Reading mutations in a minibinder against a Neokomagataea PAS domain-containing protein

The surface this binder covers is mostly a helical stretch near the C-terminus of its target, a PAS domain-containing protein from Neokomagataea. Small and hydrophobic side chains line it, with polar ones scattered among them. The 92-residue minibinder lays two helices against it and ends in an acidic tail. All structures and binding outcomes here are computed, and none has experimental support.

Target sequence: MSLPPQLLKYCESATVAISLASTEYGEPLLYVNPSFEQLTGYNGTELYGKNCRLLQKNSPNTENRKKIRDFINNDDIESIRTPLINFKKDNTPFVNLLFMSKLKNSIGKTEFLFASQFNVSHTYPNMISNYENNLENTLTNIPSIIRNNNLILSGSLSVVANAAATIAQAKIMLDQIDASYI

Starting binder: QREKRRLRRIFLRILMAMAKVAKKEIEAEIEELEKSDGDGDDDDEEVLKLLKELLEEFKAIVRAIDRYDDFTDDDDDDDDDDDDDDDDDDDD

This is the structural model for those sequences.
Amino acid sequence: MSLPPQLLKYCESATVAISLASTEYGEPLLYVNPSFEQLTGYNGTELYGKNCRLLQKNSPNTENRKKIRDFINNDDIESIRTPLINFKKDNTPFVNLLFMSKLKNSIGKTEFLFASQFNVSHTYPNMISNYENNLENTLTNIPSIIRNNNLILSGSLSVVANAAATIAQAKIMLDQIDASYI
Amino acid sequence: QREKRRLRRIFLRILMAMAKVAKKEIEAEIEELEKSDGDGDDDDEEVLKLLKELLEEFKAIVRAIDRYDDFTDDDDDDDDDDDDDDDDDDDD
Repeated sequence: MSLPPQLLKYCESATVAISLASTEYGEPLLYVNPSFEQLTGYNGTELYGKNCRLLQKNSPNTENRKKIRDFINNDDIESIRTPLINFKKDNTPFVNLLFMSKLKNSIGKTEFLFASQFNVSHTYPNMISNYENNLENTLTNIPSIIRNNNLILSGSLSVVANAAATIAQAKIMLDQIDASYI
Repeated sequence: QREKRRLRRIFLRILMAMAKVAKKEIEAEIEELEKSDGDGDDDDEEVLKLLKELLEEFKAIVRAIDRYDDFTDDDDDDDDDDDDDDDDDDDD
């Protein structure tokens, strides 16, 4: 399936790290933008068709995976925010504050899973150190640490992520207008 | 043809309203961050850069919608069959 051209054009130029996944089984990645490639060290061609959880490697993100699965399976959940410990291609760990939302087609059906990713490791330097020393305890505490240490940053990143998703949805709508003139 | 043009206009109005609301939300967040001296100075500057980039995208969306309105020769008259902007391919 080819991506809508104006959506693709926005994603290519965005400083926000963006990924688009299919709603098909396994939620295969259809696209990652250059900012995502820079963040993770992976090339988009090696990620195509894979599930983005590959960035989690062997980390026990069980609670976060459940939240993501609930989001994917429940049409009433329009968006989700969850911190993850992710790994770059060179195995460098980072704290990814992941936002996901659903992009709809003209009949209101979810066409893409839109995700934005923010490296918040700088804000929370002890999360990586604690992860290396106590994996299970660190993953359990990530949401609490984020809430307690930088509530303002998390709120502002929510505005950024919501805006990026709104732009993506707007680009899909503009592509639909262009297609309908034919 | 008239129905297609009417639906397109409604669609564009919804898109414009969505874009303007989002634009105002971004502007408000930029203002709040520029007043704040938050503890994560580097983080605040990165977020401001992202917000300003997103603001420019919404400005571009608003301009794109205006271009569509200009090309449709936006008339509010419901009582005629004037087809100057119509695409005749819909007559099937």

Each candidate is made from the best design so far, called the reference, and compared with it. Mutations are always in the binder, and the partners they contact belong to the target.

Once Leu54 to Gln is introduced, the design is predicted to bind far more tightly. In the second helix, leucine rests against the target's Val160, Ala163, Ala164 and Ile167. Glutamine keeps all but Ala164 and adds a hydrogen bond to the Val160 backbone, while the binder's Arg8 leaves Ile177 to hydrogen-bond with Ser180. Glutamine probably suits this spot because its carbon stem covers nonpolar surface while its amide reaches the main chain. This candidate becomes the reference.

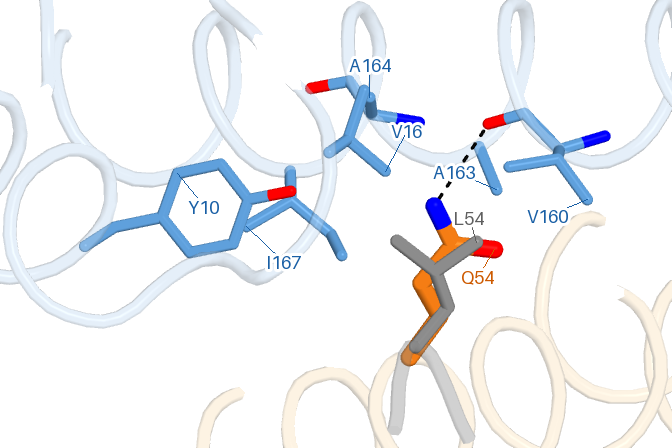
Leu54 to Gln beside Val160, Ala163, Ala164 and Ile167, with the old side chain gray, the new one orange and target residues blue. Each close-up shows one of several predicted models, with close polar atoms joined by dashes; some don't hold up in repeat predictions, and the text doesn't count them.

The model suggests that Leu15 to Ile leaves affinity far lower than before. This first-helix leucine lies against Ala170, Met173 and Leu174, whereas isoleucine meets Ile167, Ala170 and Lys171. The whole binder shifts, and its Arg8 loses the bonds to Ser180. Branching close to the backbone may fit this patch poorly. Leu15 stays.

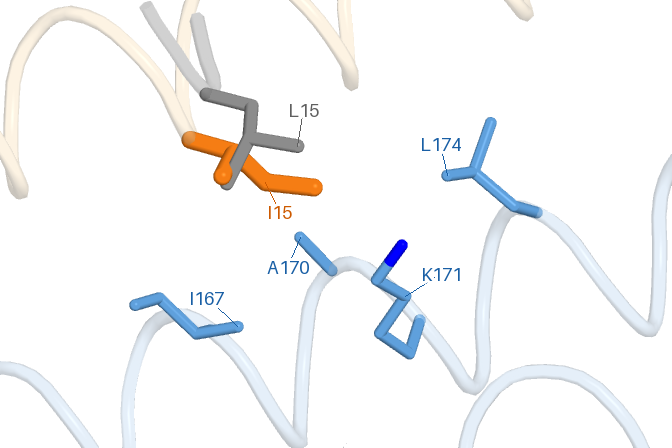
Leu15 to Ile near Ile167, Ala170, Lys171 and Leu174, with the old binder overlaid on the new pose.

By the model's account, Ile26 to Gln leaves the interface about as strong as it was. Isoleucine in the first helix contacts Ala163, while glutamine only grazes Val159 and Ala163, and the binder's Arg8 drops one bond to Ser180. The Ala163 contact seems to contribute little from this position, and the reference stands.

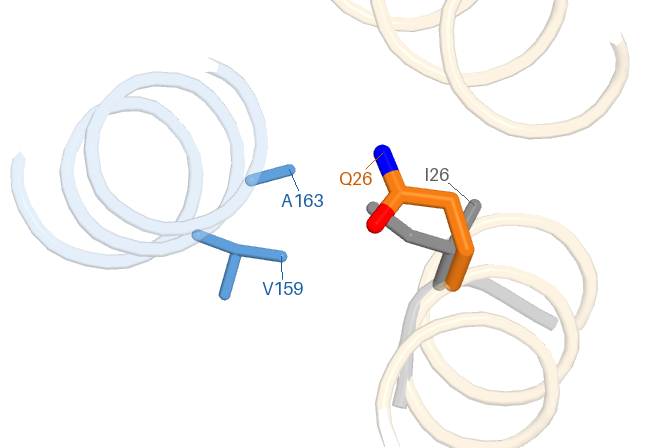
Ile26 to Gln beside Val159 and Ala163.

In the computational screen, Leu50 to Ile is predicted to leave binding unchanged. This second-helix residue gives up the target's Thr15 but still covers Val160, which is apparently enough. The mutation is not kept.

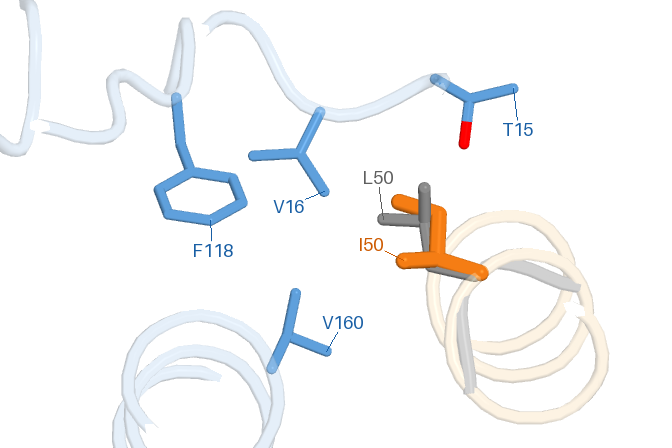
Leu50 to Ile among Thr15, Val16, Phe118 and Val160.

With Met18 to Lys and Glu57 to Asp introduced together, the design becomes a weaker binder in the prediction. Methionine in the first helix covers Thr166 and Ala170, but lysine finds no lasting partner. In the second helix, the shorter aspartate retains Tyr10 and Ile167 but loses glutamate's salt bridge to Lys171. The binder's Arg8 also loses its bond to the Ser180 backbone, and its Tyr68 leaves Tyr181. This candidate cannot separate the two mutations, and it is set aside.

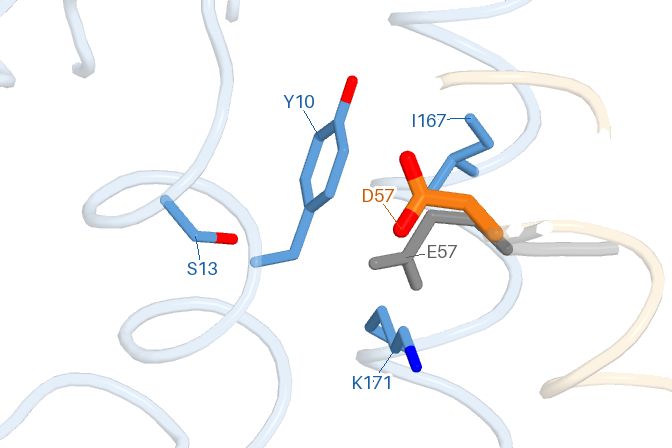
Glu57 to Asp near Tyr10, Ile167 and Lys171.

The model suggests that Ile65 to Leu lowers affinity. Isoleucine in the second helix only brushes Leu174. Leucine engages it properly, but the binder's Ile61 comes off Ile167, so the local gain may disturb neighbouring packing. Ile65 stays.

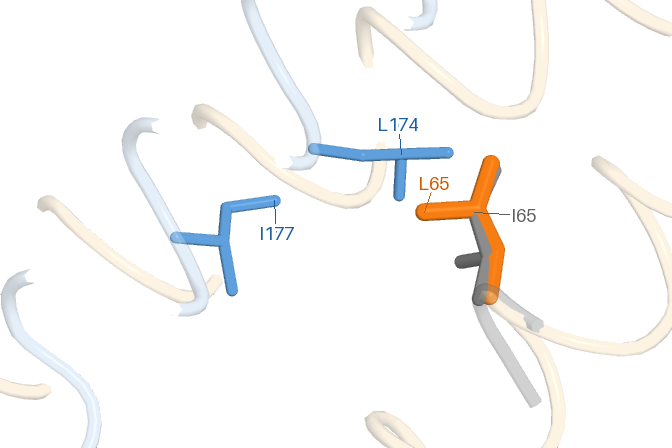
Ile65 to Leu beside Leu174 and Ile177.

According to the model, Phe11 to Gln combined with Glu57 to Asp strengthens the interface. Phenylalanine in the first helix touches Met173 and Ile177, and glutamine keeps only Ile177. Aspartate again holds Tyr10 and Ile167 without the salt bridge, and the binder's Arg8 loses one bond to Ser180. These losses do not explain the gain, and neither mutation can be credited alone. Both enter the new reference, alongside Gln54.

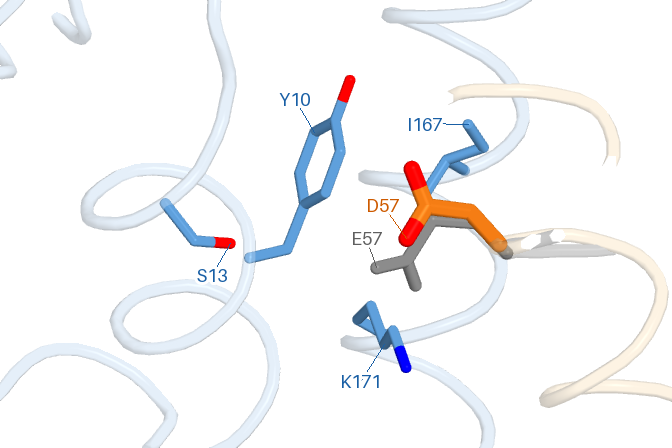
Glu57 to Asp with Tyr10, Ser13, Ile167 and Lys171.

In the screen, Leu15 to Tyr is predicted to weaken binding greatly. Tyrosine keeps Ala170 and Met173 and hydrogen-bonds to Gln169, but it gives up Leu174, and the binder's Arg8 comes away from Ser180 and Tyr181. Taken with the isoleucine result, this suggests that leucine's shape matters, since both replacements lose Leu174 and unsettle Arg8. Leucine is retained.

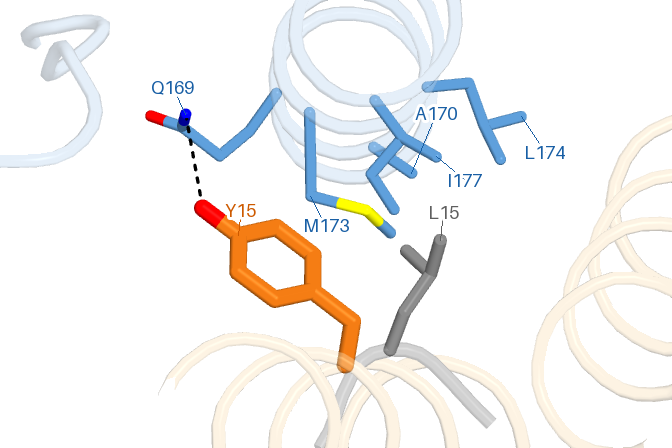
Leu15 to Tyr among Gln169, Ala170, Met173, Leu174 and Ile177.

Once Phe58 to Leu and Asp86 to Leu are introduced, the design is expected to bind neither more nor less tightly. Phenylalanine in the second helix spans Ala163, Thr166 and Ile167, while leucine reaches only Ile167. Position 86, in the tail, has no stable contact either way. Elsewhere in the binder, Met18 loses Thr166 and Ala170, Ala22 picks up Thr166, and Glu53 bonds to the Thr15 backbone. These exchanges may balance, and the reference is unchanged.

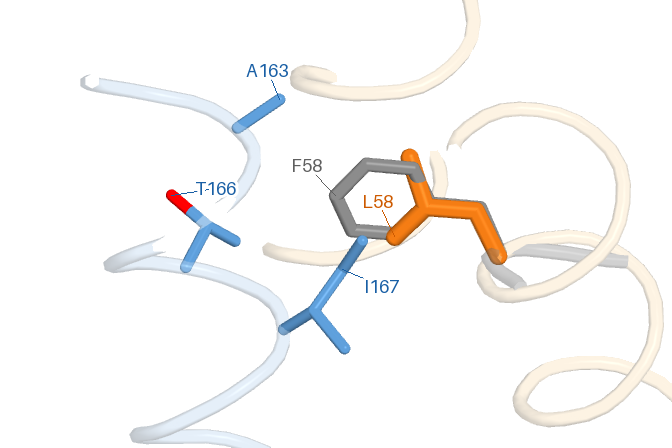
Phe58 to Leu facing Ala163, Thr166 and Ile167.

The model suggests that Met18 to Lys leaves affinity where it was. The contacts with Thr166 and Ala170 disappear again, so they seem dispensable in this reference. The same Lys18 and Asp57 pair fared worse with Phe11 present, a reminder that a mutation's effect can depend on its background. Met18 is kept.

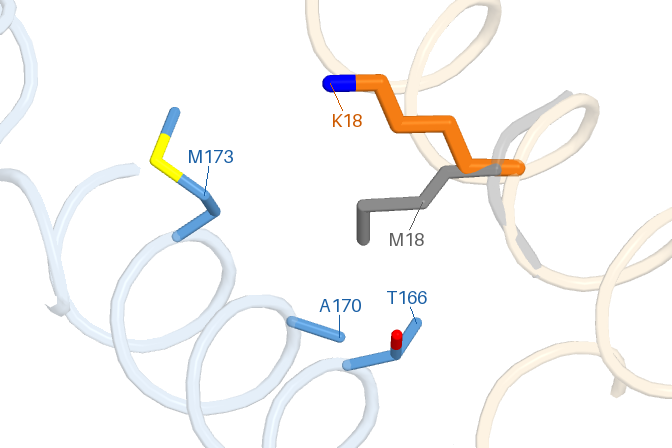
Met18 to Lys near Thr166, Ala170 and Met173.

For Val47 to Leu, the model reports an interface of much the same strength. Valine in the second helix touches Ser156, and the longer leucine adds Leu153 and Leu157. The binder's Asp43 loses Leu153, however, so the added coverage may partly replace what was already there. Val47 stays.

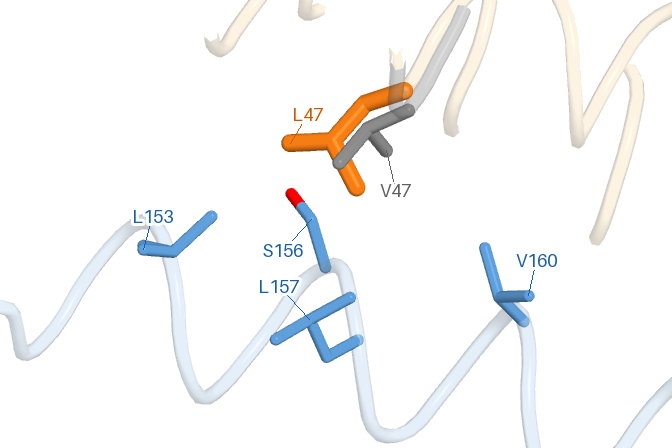
Val47 to Leu beside Leu153, Ser156 and Leu157.

In the screen, Asp80 to Pro is predicted to have no real effect on binding. Neither residue holds on to the target, so stiffening the tail here and removing one charge probably matters little. The reference stands.

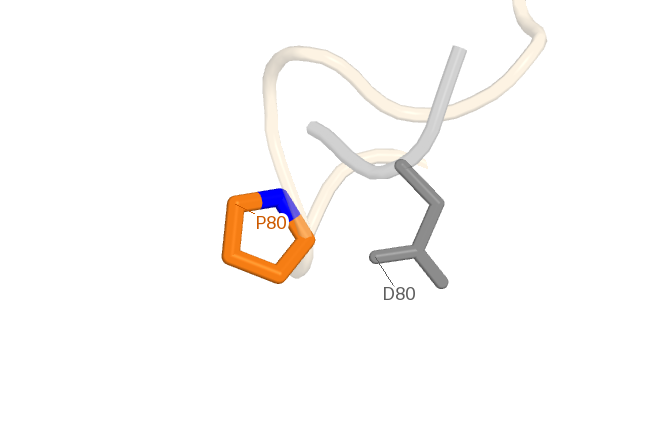
Asp80 to Pro, with the old binder overlaid on the new pose and no target residue close enough to draw.

When Phe58 to Leu is introduced alone, the design is predicted to be neither a tighter nor a weaker binder. Leucine again gives up Ala163 and Thr166 while keeping Ile167. The aromatic ring therefore looks optional, although removing it gains nothing, and Phe58 remains.

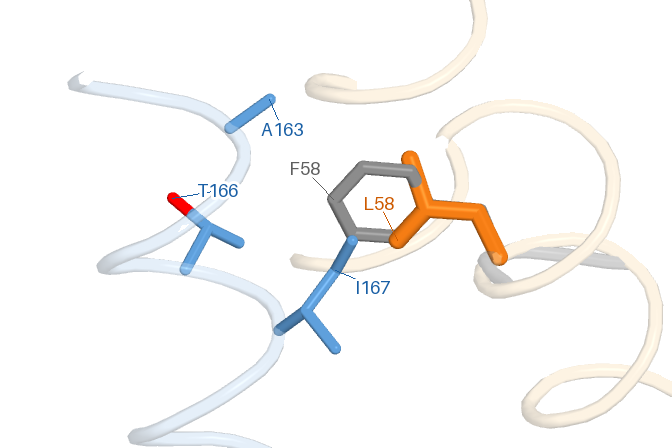
Phe58 to Leu beside Ala163, Thr166 and Ile167.

The model suggests that Ala19 to Thr together with Phe58 to Leu leaves affinity about level. Position 19, in the first helix, has no persistent partner before or after. Leu58 holds only Ile167, and the binder's Ala22 gains Thr166. The result matches Leu58 alone, so threonine appears to add nothing, and neither mutation is kept.

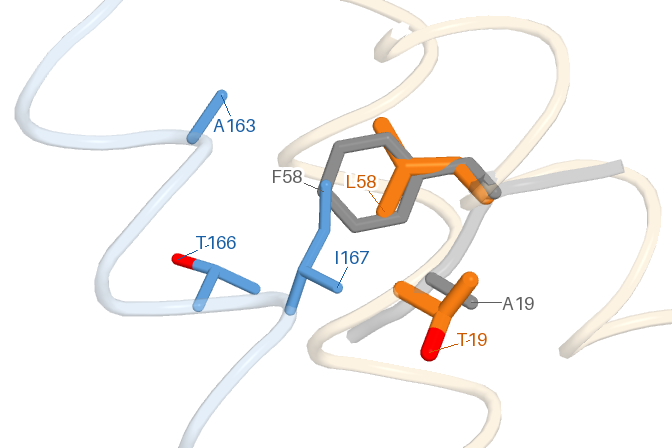
Ala19 to Thr and Phe58 to Leu, with Ala163, Thr166 and Ile167.

By the model's account, Arg8 to Tyr weakens the interface sharply. This first-helix arginine lies against Ser180 and Tyr181, hydrogen-bonding to the backbone of the former and to the latter. Tyrosine keeps all of that except the bond to Tyr181. The binder's Phe71 gains contact with Tyr181, but its Asp70 stops bonding to that residue and its Gln11 leaves Ile177. Arginine's flexible reach and multiple donors probably support a network that a rigid ring cannot. Arg8 stays.

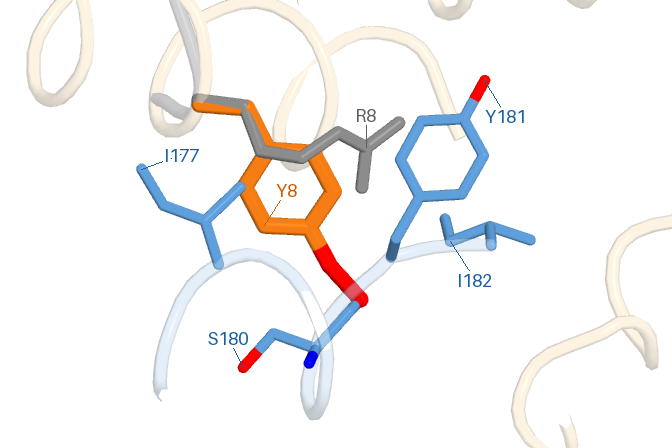
Arg8 to Tyr near Ile177, Ser180 and Tyr181.

In the screen, Leu51 to Glu is predicted to leave binding essentially unchanged. Both side chains reach Val160 from the second helix, glutamate presumably through its carbon stem. The binder's Arg8 and Glu53 gain hydrogen bonds to Ser180 and the Thr15 backbone respectively, while its Glu29 loses packing against Ser156. Charge seems tolerated here, but the mutation is not adopted.

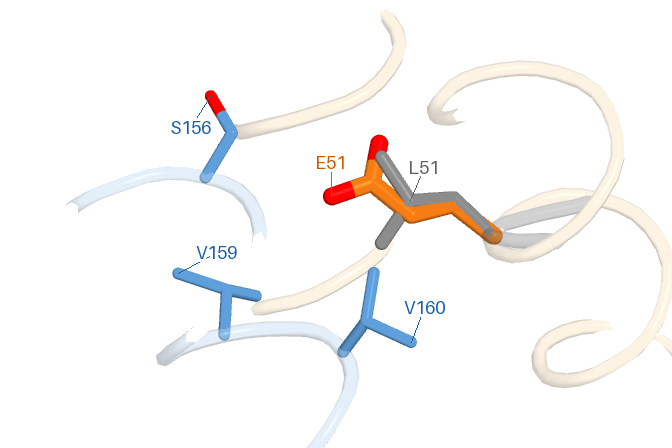
Leu51 to Glu beside Ser156, Val159 and Val160.

Once Ile65 to Leu is introduced into the current reference, the design is predicted to bind more weakly. Leucine again turns a glancing contact with Leu174 into a fuller one, but this time the binder's Gln11 loses Ile177 and its Asp70 loses the bond to Tyr181. In both backgrounds, pressing closer to Leu174 seems to cost contacts elsewhere, so Ile65 remains.

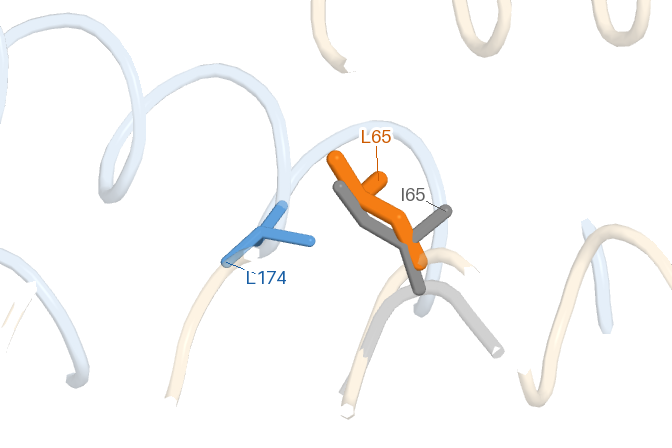
Ile65 to Leu beside Leu174.

The best design overall carries Leu54 to Gln, Phe11 to Gln and Glu57 to Asp. It is predicted to bind far better than the starting design, and its interface is modelled with confidence.

Final binder: QREKRRLRRIQLRILMAMAKVAKKEIEAEIEELEKSDGDGDDDDEEVLKLLKEQLEDFKAIVRAIDRYDDFTDDDDDDDDDDDDDDDDDDDD

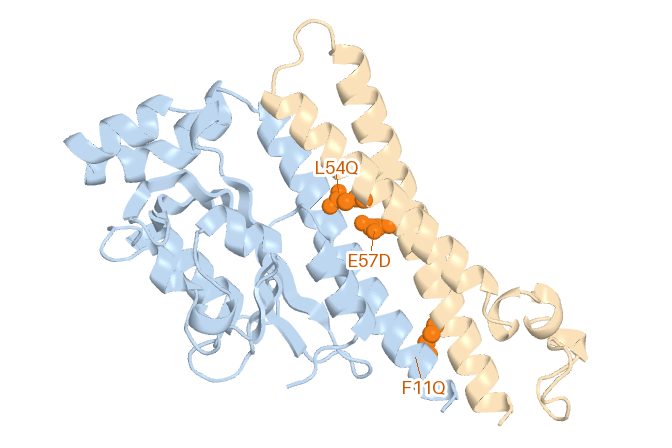
The whole final complex, with the target pale blue, the binder pale orange and the side chains that differ from the start as orange spheres.

The predictions favor a binder that follows the target's helical surface and is anchored at three positions. Position 54 benefits from glutamine, which covers Val160, Ala163 and Ile167 while bonding to the backbone. Position 15 wants leucine against Ala170, Met173 and Leu174. Position 8 wants arginine, bonding to Ser180 and Tyr181. Gln11 and Asp57 are favored as a pair, which suggests that neither a ring at 11 nor a salt bridge to Lys171 is required.

The tested replacements at binder positions 26, 47, 50, 51 and 58 are tolerated, as is lysine at 18 in the final background, and those at 19 and in the tail offer no predicted gain. The predictions argue against isoleucine or tyrosine at 15, tyrosine at 8 and leucine at 65. Each of these makes a new contact somewhere while established ones are lost, so judge a mutation by its effect on the whole interface.